Researcher: The surface this binder covers is made of strands, loops and a short helical turn on a DUF1918 domain-containing protein from a Deltaproteobacteria bacterium. The binder is a helical minibinder of 82 residues.

The target sequence is: MQPPAGRLVVGERVEAPGGRRGRVVAGRLIATNGAWRYTVALDDGATADYLDFELRRLTDVRGE

The starting binder is: SSERERLLRGVIRTLRIFAKEASPDARPIYREALEFVEKNPDDFDRAFIEALILAGMDRKGARRFQRGFFRMVREQLEEEAR

The predicted pose of the binder on its target:
């Protein structure tokens, strides 16, 4: 299933602030502001929430 | 202008909150952006972007972050004015 333009999909590889990497595990629209909030399972095992503009999609699969 | 001044105050208010309440790895970014914005309020959009670049973001990433953050602040201010 193709995600809407500019939206992240569950399972997508992302870079979080400080260069940390992880995968999106959930997302929800914050109704009052129209911003998306995503829950990310970071590679070190931590789980954290981020706003859409805080995350960068990793579009290349580098096998790292 | 009074609209630009309201945006600046909204950005500072929100940066102060996020410097404390954002995810732990994001807090230093908001703290540094707050410092830059407060030091150069007449050009606070550029100051915000400069702080992000200094924190290690590439130019495209810094612009995206700044646009998203300011959009969120503007939408909050518009909602409060209703």
């Amino acid at each position: 299933m193709q995600p809407p333009a500019g939206r992240l999909v569950v399972g997508e590889r992302v870079e979080a602030p400080g260069g940390r990497r992880g995968r999106v595990v959930a997302g929800r629209l914050i109704a009052t502001n129209g911003a998306w909030r995503y829950t990310v399972a970071l590679d070190d095992g931590a789980t954290a929430d981020y706003l859409d503009f805080e995350l960068r999609r990793l579009t290349d699969v580098r096998g790292e | 202008s009074s609209e630009r001044e309201r945006l600046l105050r909204g950005v500072i208010r929100t940066l102060r909150i996020f410097a404390k309440e954002a995810s732990p790895d994001a807090r230093p970014i908001y703290r540094e952006a707050l410092e830059f914005v407060e030091k150069n309020p007449d050009d606070f959009d550029r100051a915000f972007i400069e702080a992000l670049i200094l924190a290690g973001m590439d130019r495209k990433g810094a612009r995206r972050f700044q646009r998203g953050f300011f959009r969120m602040v503007r939408e909050q201010l518009e909602e409060e004015a209703r």

How do they meet?

Modeller: All structures and outcomes here are computed predictions, not laboratory measurements. The target offers nonpolar surface at Pro17, Tyr50, Leu51 and Phe53, among the charges of Arg20, Asp52 and Glu54. The binder covers this patch mainly with its second and fourth helices. Each candidate is compared with the baseline, the best design up to that point.

Researcher: After A26G, does the binder bind the target more or less avidly?

Modeller: Far less avidly, the prediction says. Ala26, in the binder's second helix, rests against target Pro17, and with glycine no reliable placement emerges. Glycine removes the methyl group and makes a helix more flexible, and either could matter.

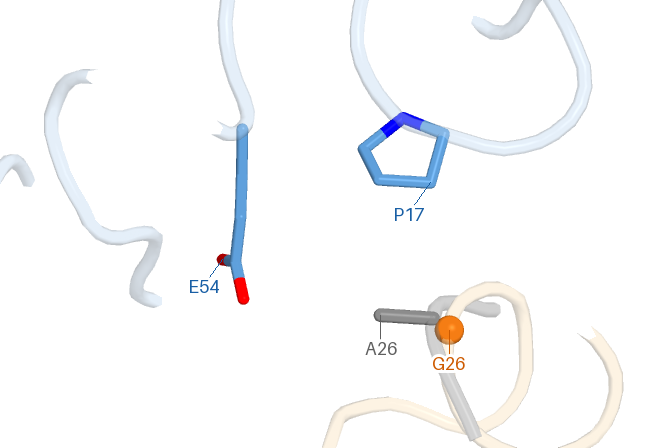
A26G laid onto the baseline pose, with the old side chain gray, the new residue orange, and target Pro17 and Glu54 blue. In every panel, a dashed line is a polar contact in that particular model; a bond that most other predictions lack is treated as absent in the text.

Researcher: How is the thermodynamic favourability of binding affected by A26R?

Modeller: It is predicted to drop steeply. A long, charged side chain replaces the methyl against target Pro17, and the binding geometry becomes uncertain. Taken with glycine, this suggests a spot suited to something small that supports a helix.

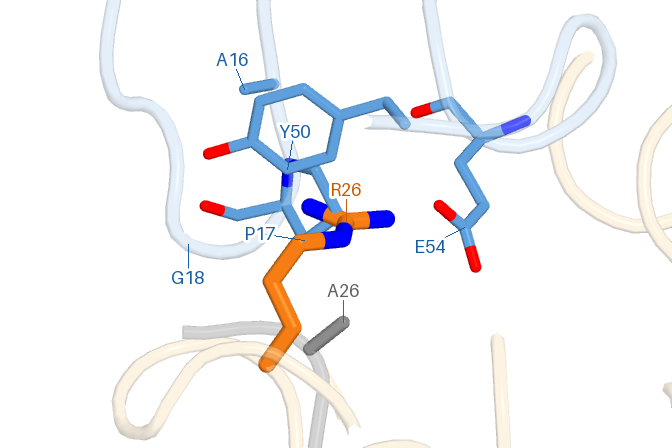
A26R overlaid on the baseline pose, near target Pro17, Tyr50 and Glu54.

Researcher: If we make F18Y+K39R, do we lose affinity?

Modeller: No, we gain a great deal of predicted affinity, and this becomes the baseline. In the binder's first helix, Tyr18 lies against target Leu51 as phenylalanine does, keeping the ring and adding a hydroxyl. Binder position 39, in the second helix, makes no lasting contact as lysine or arginine. Elsewhere, binder Arg64 gains packing against target Phe53. These contacts don't readily explain so large a gain, and neither mutation can be credited alone.

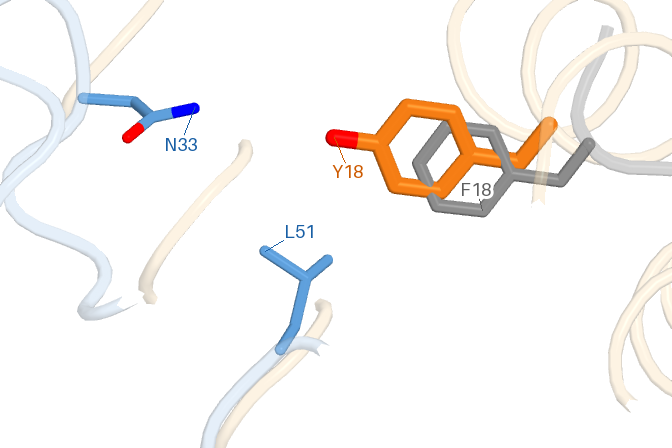
F18Y with target Asn33 and Leu51.

Researcher: With S23N+F65L on that baseline, is binding more or less avid?

Modeller: Much less avid, as modelled. Ser23, in a binder loop, hydrogen-bonds to the backbone of target Asp49 and touches Tyr50. Binder Phe65, in the fourth helix, sits against target Phe53 and Glu54. The candidate has no dependable pose. Asparagine may be too long for that bond, or leucine a poor substitute for the ring.

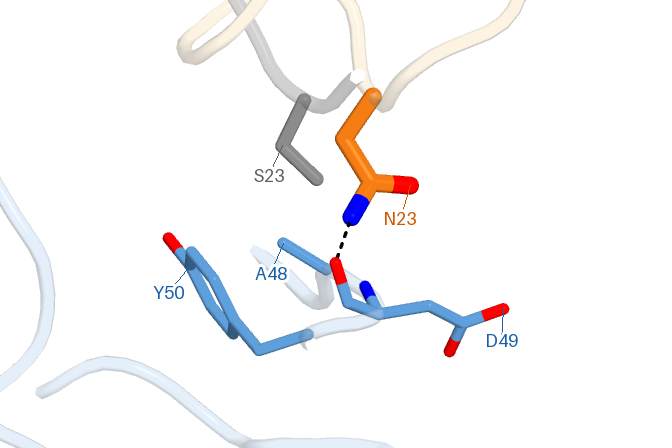
S23N with target Ala48, Asp49 and Tyr50.

Researcher: What does M72Y do to the favourability of binding?

Modeller: Computed favourability falls sharply. In the baseline, Met72 on the binder's fourth helix touches target Asn33, Ala35, Leu51 and Phe53. Tyrosine keeps only the first two. Flexible methionine probably fits against the two large hydrophobic side chains in a way a rigid ring cannot.

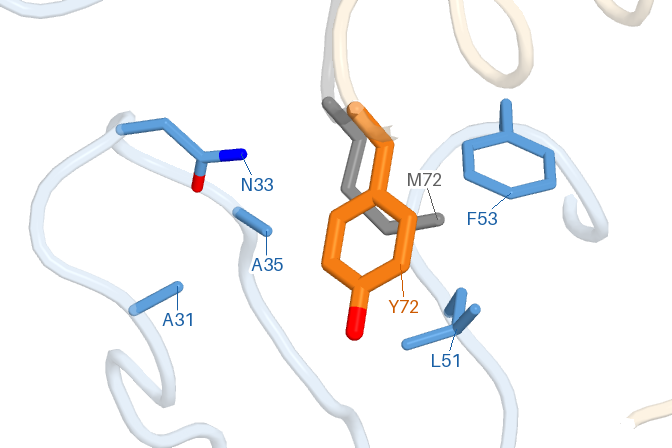
M72Y with target Asn33, Ala35, Leu51 and Phe53.

Researcher: Does Y30F cost us affinity?

Modeller: Yes, predicted affinity falls a long way. Tyr30, in the binder's second helix, leans on target Glu54 and hydrogen-bonds to it. With phenylalanine the binder cannot be placed confidently. Only the hydroxyl is removed, which points to that hydrogen bond as important.

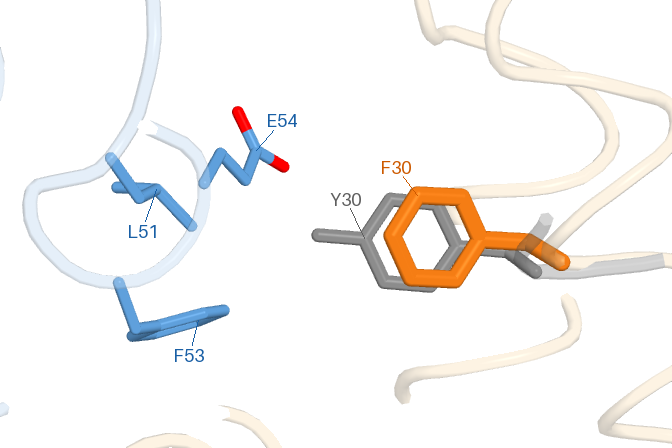
Y30F set on the baseline pose, with target Leu51, Phe53 and Glu54.

Researcher: Does Y30Q make the binder hold on more or less avidly?

Modeller: Far less avidly, by prediction, with no settled arrangement. Glutamine can donate a hydrogen bond, but it is shorter than tyrosine and has no ring. Reaching target Glu54 may require a donor held in just the right place.

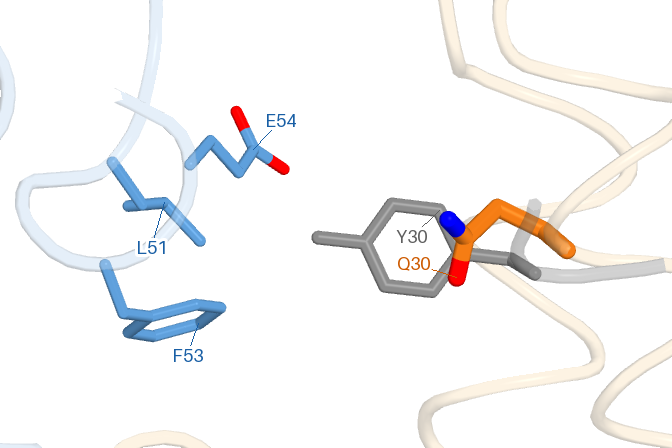
Y30Q laid onto the baseline pose, beside target Leu51, Phe53 and Glu54.

Researcher: How does favourability respond to D25V+Y30R?

Modeller: It goes down heavily in the prediction, and the pose is unresolved. Asp25, in the binder's second helix, forms a salt bridge with target Arg20, hydrogen-bonds to Tyr50 and touches Pro17. Valine's side chain can make neither polar link, while arginine replaces the tyrosine facing target Glu54. Either change could be responsible.

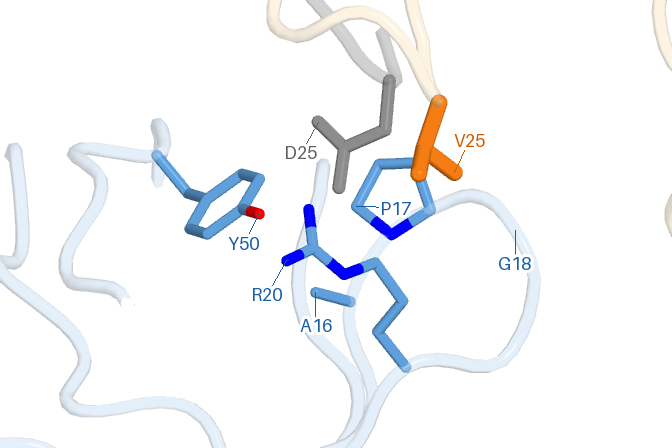
D25V overlaid on the baseline pose, with target Pro17, Arg20 and Tyr50.

Researcher: If we make Y30R+E79S, is affinity lost?

Modeller: Yes, a large loss is expected, and no clear docking remains. Binder Glu79, in the fourth helix, only grazes target Thr32, so suspicion falls on replacing binder Tyr30, though that mutation isn't isolated. Offering target Glu54 an opposite charge is apparently not enough here.

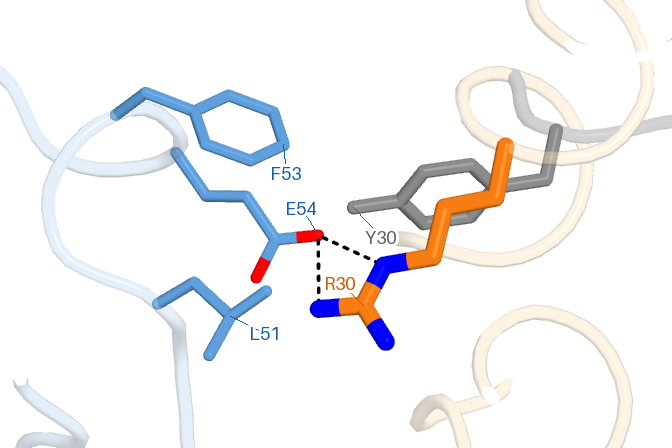
Y30R with target Leu51, Phe53 and Glu54.

Researcher: After K60G+F65H, is the target bound more or less avidly?

Modeller: Much less avidly, in the computed view, and the placement is doubtful. Binder Lys60 has no stable target contact, but glycine could loosen the fourth helix. Histidine at binder position 65 offers target Phe53 a smaller, more polar ring. The two effects can't be separated.

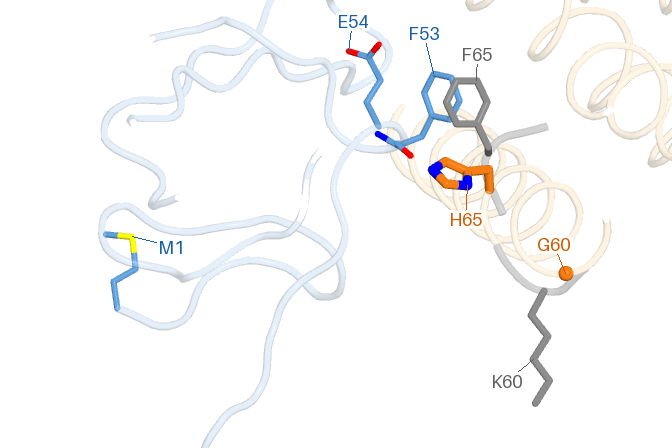
K60G+F65H with target Met1, Phe53 and Glu54.

Researcher: How does D25E+A26R affect the thermodynamics of binding?

Modeller: Binding is predicted to be far less favourable, with no trustworthy pose. Glutamate keeps the charge that pairs with target Arg20 but carries it farther out. A26R, facing target Pro17, already does badly alone, so this says little about glutamate.

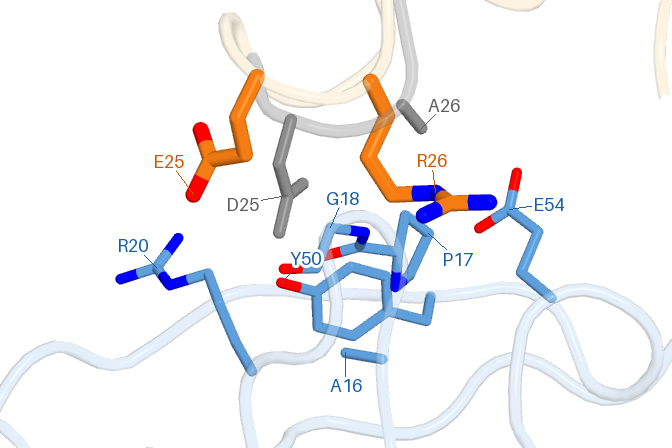
D25E+A26R set on the baseline pose, near target Pro17, Arg20, Tyr50 and Glu54.

Researcher: Do we give up affinity with D25H?

Modeller: Yes, modelled affinity drops greatly, and the binder's position becomes uncertain. This isolates binder Asp25. Histidine is bulkier and lacks the negative charge, so I infer that a compact carboxylate suits the job of engaging target Arg20 and Tyr50 together.

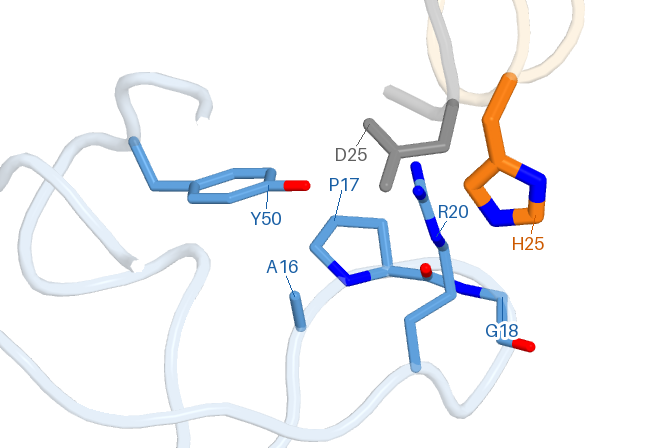
D25H laid onto the baseline pose, with target Pro17, Arg20 and Tyr50.

Researcher: Is binding more or less avid after Y30K?

Modeller: Far less avid, according to the prediction, which finds no convincing pose. Lysine could in principle pair with target Glu54, but a flexible cation seems unable to replace tyrosine's combination of ring and hydroxyl.

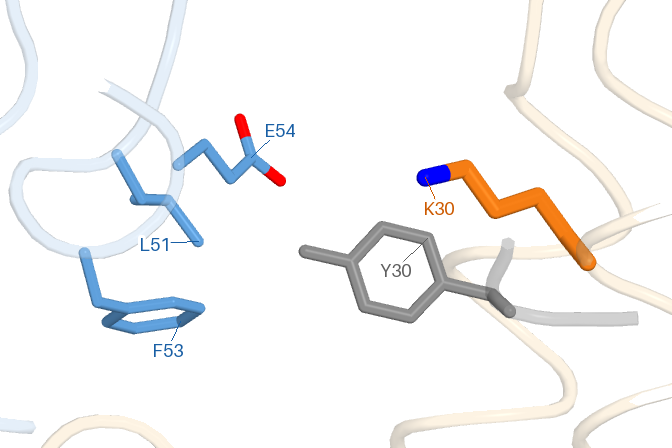
Y30K overlaid on the baseline pose, near target Leu51, Phe53 and Glu54.

Researcher: What happens to favourability with Y18L+D25E?

Modeller: It is computed to fall steeply, leaving the complex poorly defined. Leucine removes the binder's ring from target Leu51, and glutamate lengthens the side chain linking target Arg20 and Tyr50. Keeping hydrophobicity and charge doesn't suffice, so shape probably matters at one or both positions.

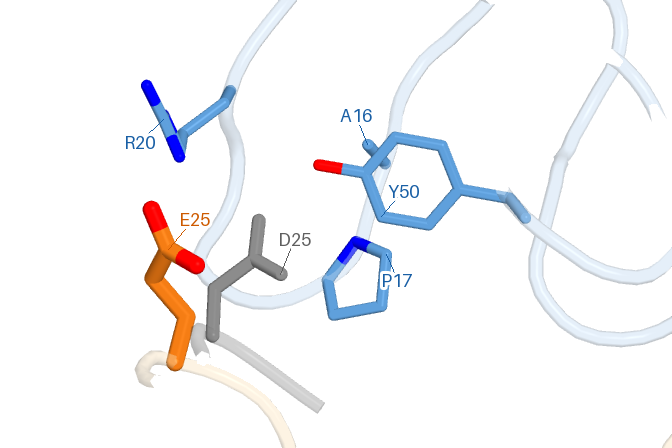
D25E set on the baseline pose, beside target Pro17, Arg20 and Tyr50.

Researcher: If we make G68V, do we lose affinity?

Modeller: Yes, the predicted loss is large, with no reliable fit. Gly68, in the binder's fourth helix, just brushes target Phe53. So light a contact need not mean spare room: branched valine may crowd the target's ring.

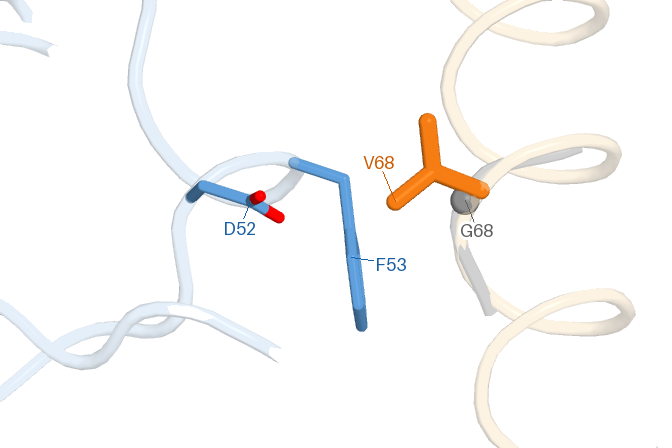
G68V laid onto the baseline pose, with target Asp52 and Phe53.

Researcher: After E75R, does the binder bind more or less avidly?

Modeller: More avidly, the prediction says, and the mutation joins the baseline. Glu75, in the binder's fourth helix, rests on target Asn33. Arginine keeps that contact and adds a hydrogen bond to the backbone of target Gly34. Unlike glutamate, it can donate to a backbone carbonyl, which plausibly explains the gain, even though binder Arg64 loses its packing against target Phe53.

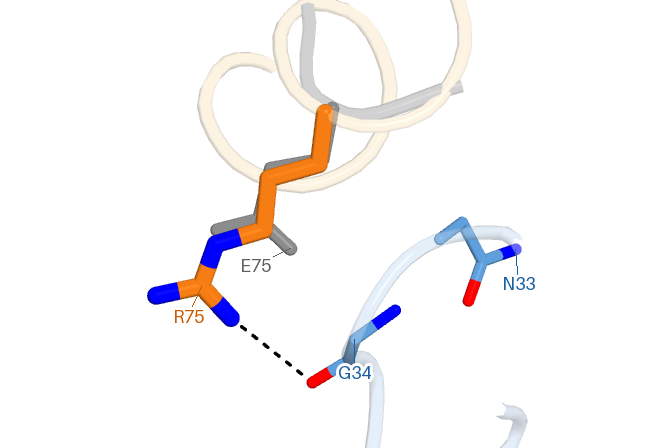
E75R with target Asn33 and Gly34.

Researcher: How is favourability affected by D25T+R64W on that baseline?

Modeller: It goes far down, as modelled. Binder Arg64, in the fourth helix, hydrogen-bonds to the backbone of target Asp52, Phe53 and Leu55, whereas tryptophan only lies against Phe53. Binder Thr25 still bonds to target Tyr50 and adds a bond to Pro17's backbone, but touches Arg20 without a salt bridge. The pose shifts, and binder Ser23 loses its bond to target Asp49. The lost polar links are a likely cause, though neither mutation is isolated.

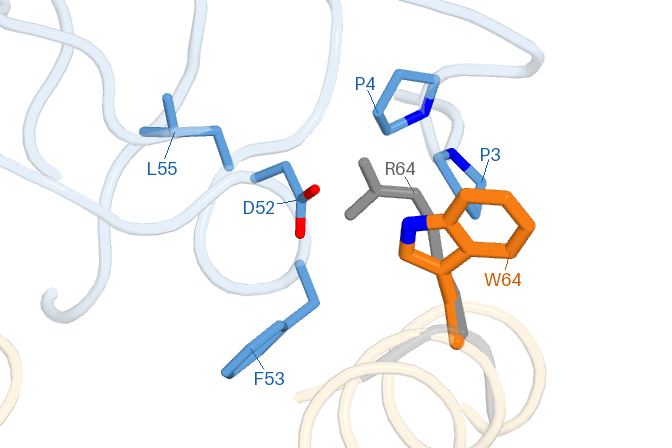
R64W with target Asp52, Phe53 and Leu55.

Researcher: Does F65Y cost affinity?

Modeller: Yes, expected affinity falls sharply, and no firm pose emerges. Binder Phe65 meets target Phe53 and Glu54, where an added hydroxyl may be crowded or buried without a partner. A need for a plain nonpolar ring would also fit the leucine and histidine candidates.

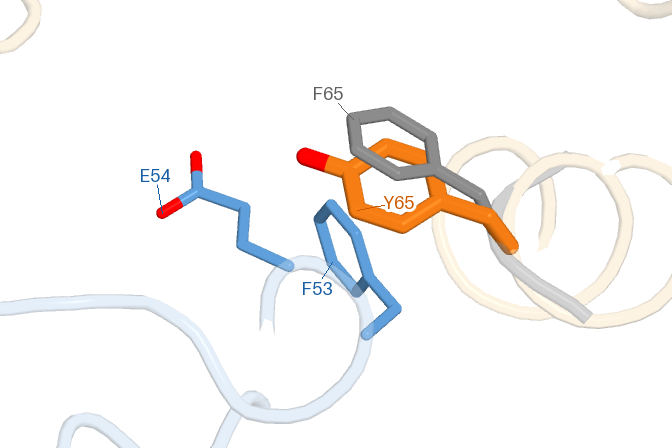
F65Y overlaid on the baseline pose, with target Phe53 and Glu54.

Researcher: With Arg75 now in the binder, does Y30F give more or less avid binding?

Modeller: Much less avid again, by prediction, and the placement is uncertain. The added bond to target Gly34 apparently cannot make up for removing the hydroxyl that bonds to target Glu54.

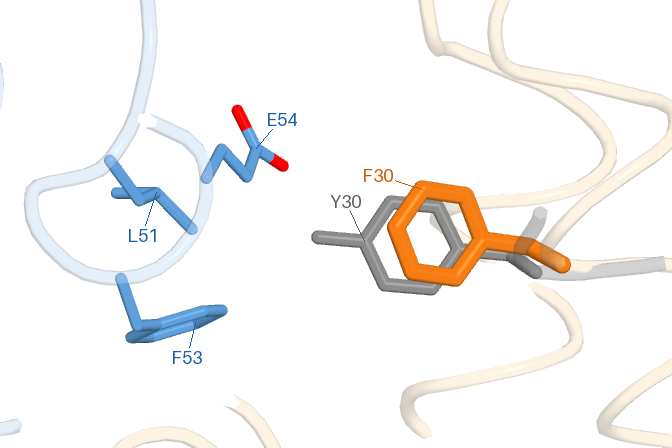
Y30F laid onto the baseline pose, near target Leu51, Phe53 and Glu54.

Researcher: Which design ranks best overall?

Modeller: The one carrying F18Y+K39R+E75R, which is predicted to bind far better than the start. Its interface is modelled with confidence and also includes a salt bridge from binder Asp58 to target Arg56.

Its sequence is: SSERERLLRGVIRTLRIYAKEASPDARPIYREALEFVERNPDDFDRAFIEALILAGMDRKGARRFQRGFFRMVRRQLEEEAR

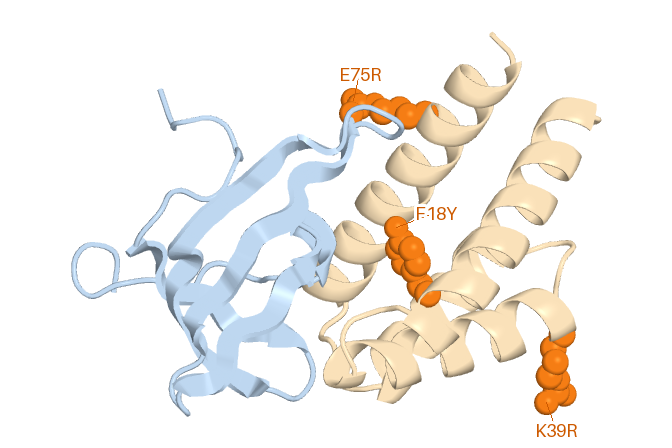
The whole final complex, with the target pale blue, the binder pale orange and the side chains changed by F18Y+K39R+E75R as orange spheres.

Researcher: So what does this target want from a binder?

Modeller: The predictions favour close nonpolar packing with precisely placed polar links. For packing, they favour binder Ala26 and Ile29 against target Pro17, flexible Met72 across target Leu51 and Phe53, and Phe65 and Phe69 against target Phe53, with Gly68 apparently leaving room. Binder Ile29 and Phe69 are supported by their contacts alone. Binder Tyr18, on target Leu51, and Arg39 are favoured as a pair.

For polar links, they favour binder Asp25 for target Arg20 and Tyr50, Tyr30's ring and hydroxyl for target Glu54, and donors to the target's backbone at binder Ser23, Arg64 and Arg75, of which only the last is varied alone. They argue against glycine or a long side chain at binder position 26, added bulk at 68, a rigid ring at 72, a polar ring at 65, and giving up the aspartate at 25 or the tyrosine at 30, even for a seemingly complementary charge.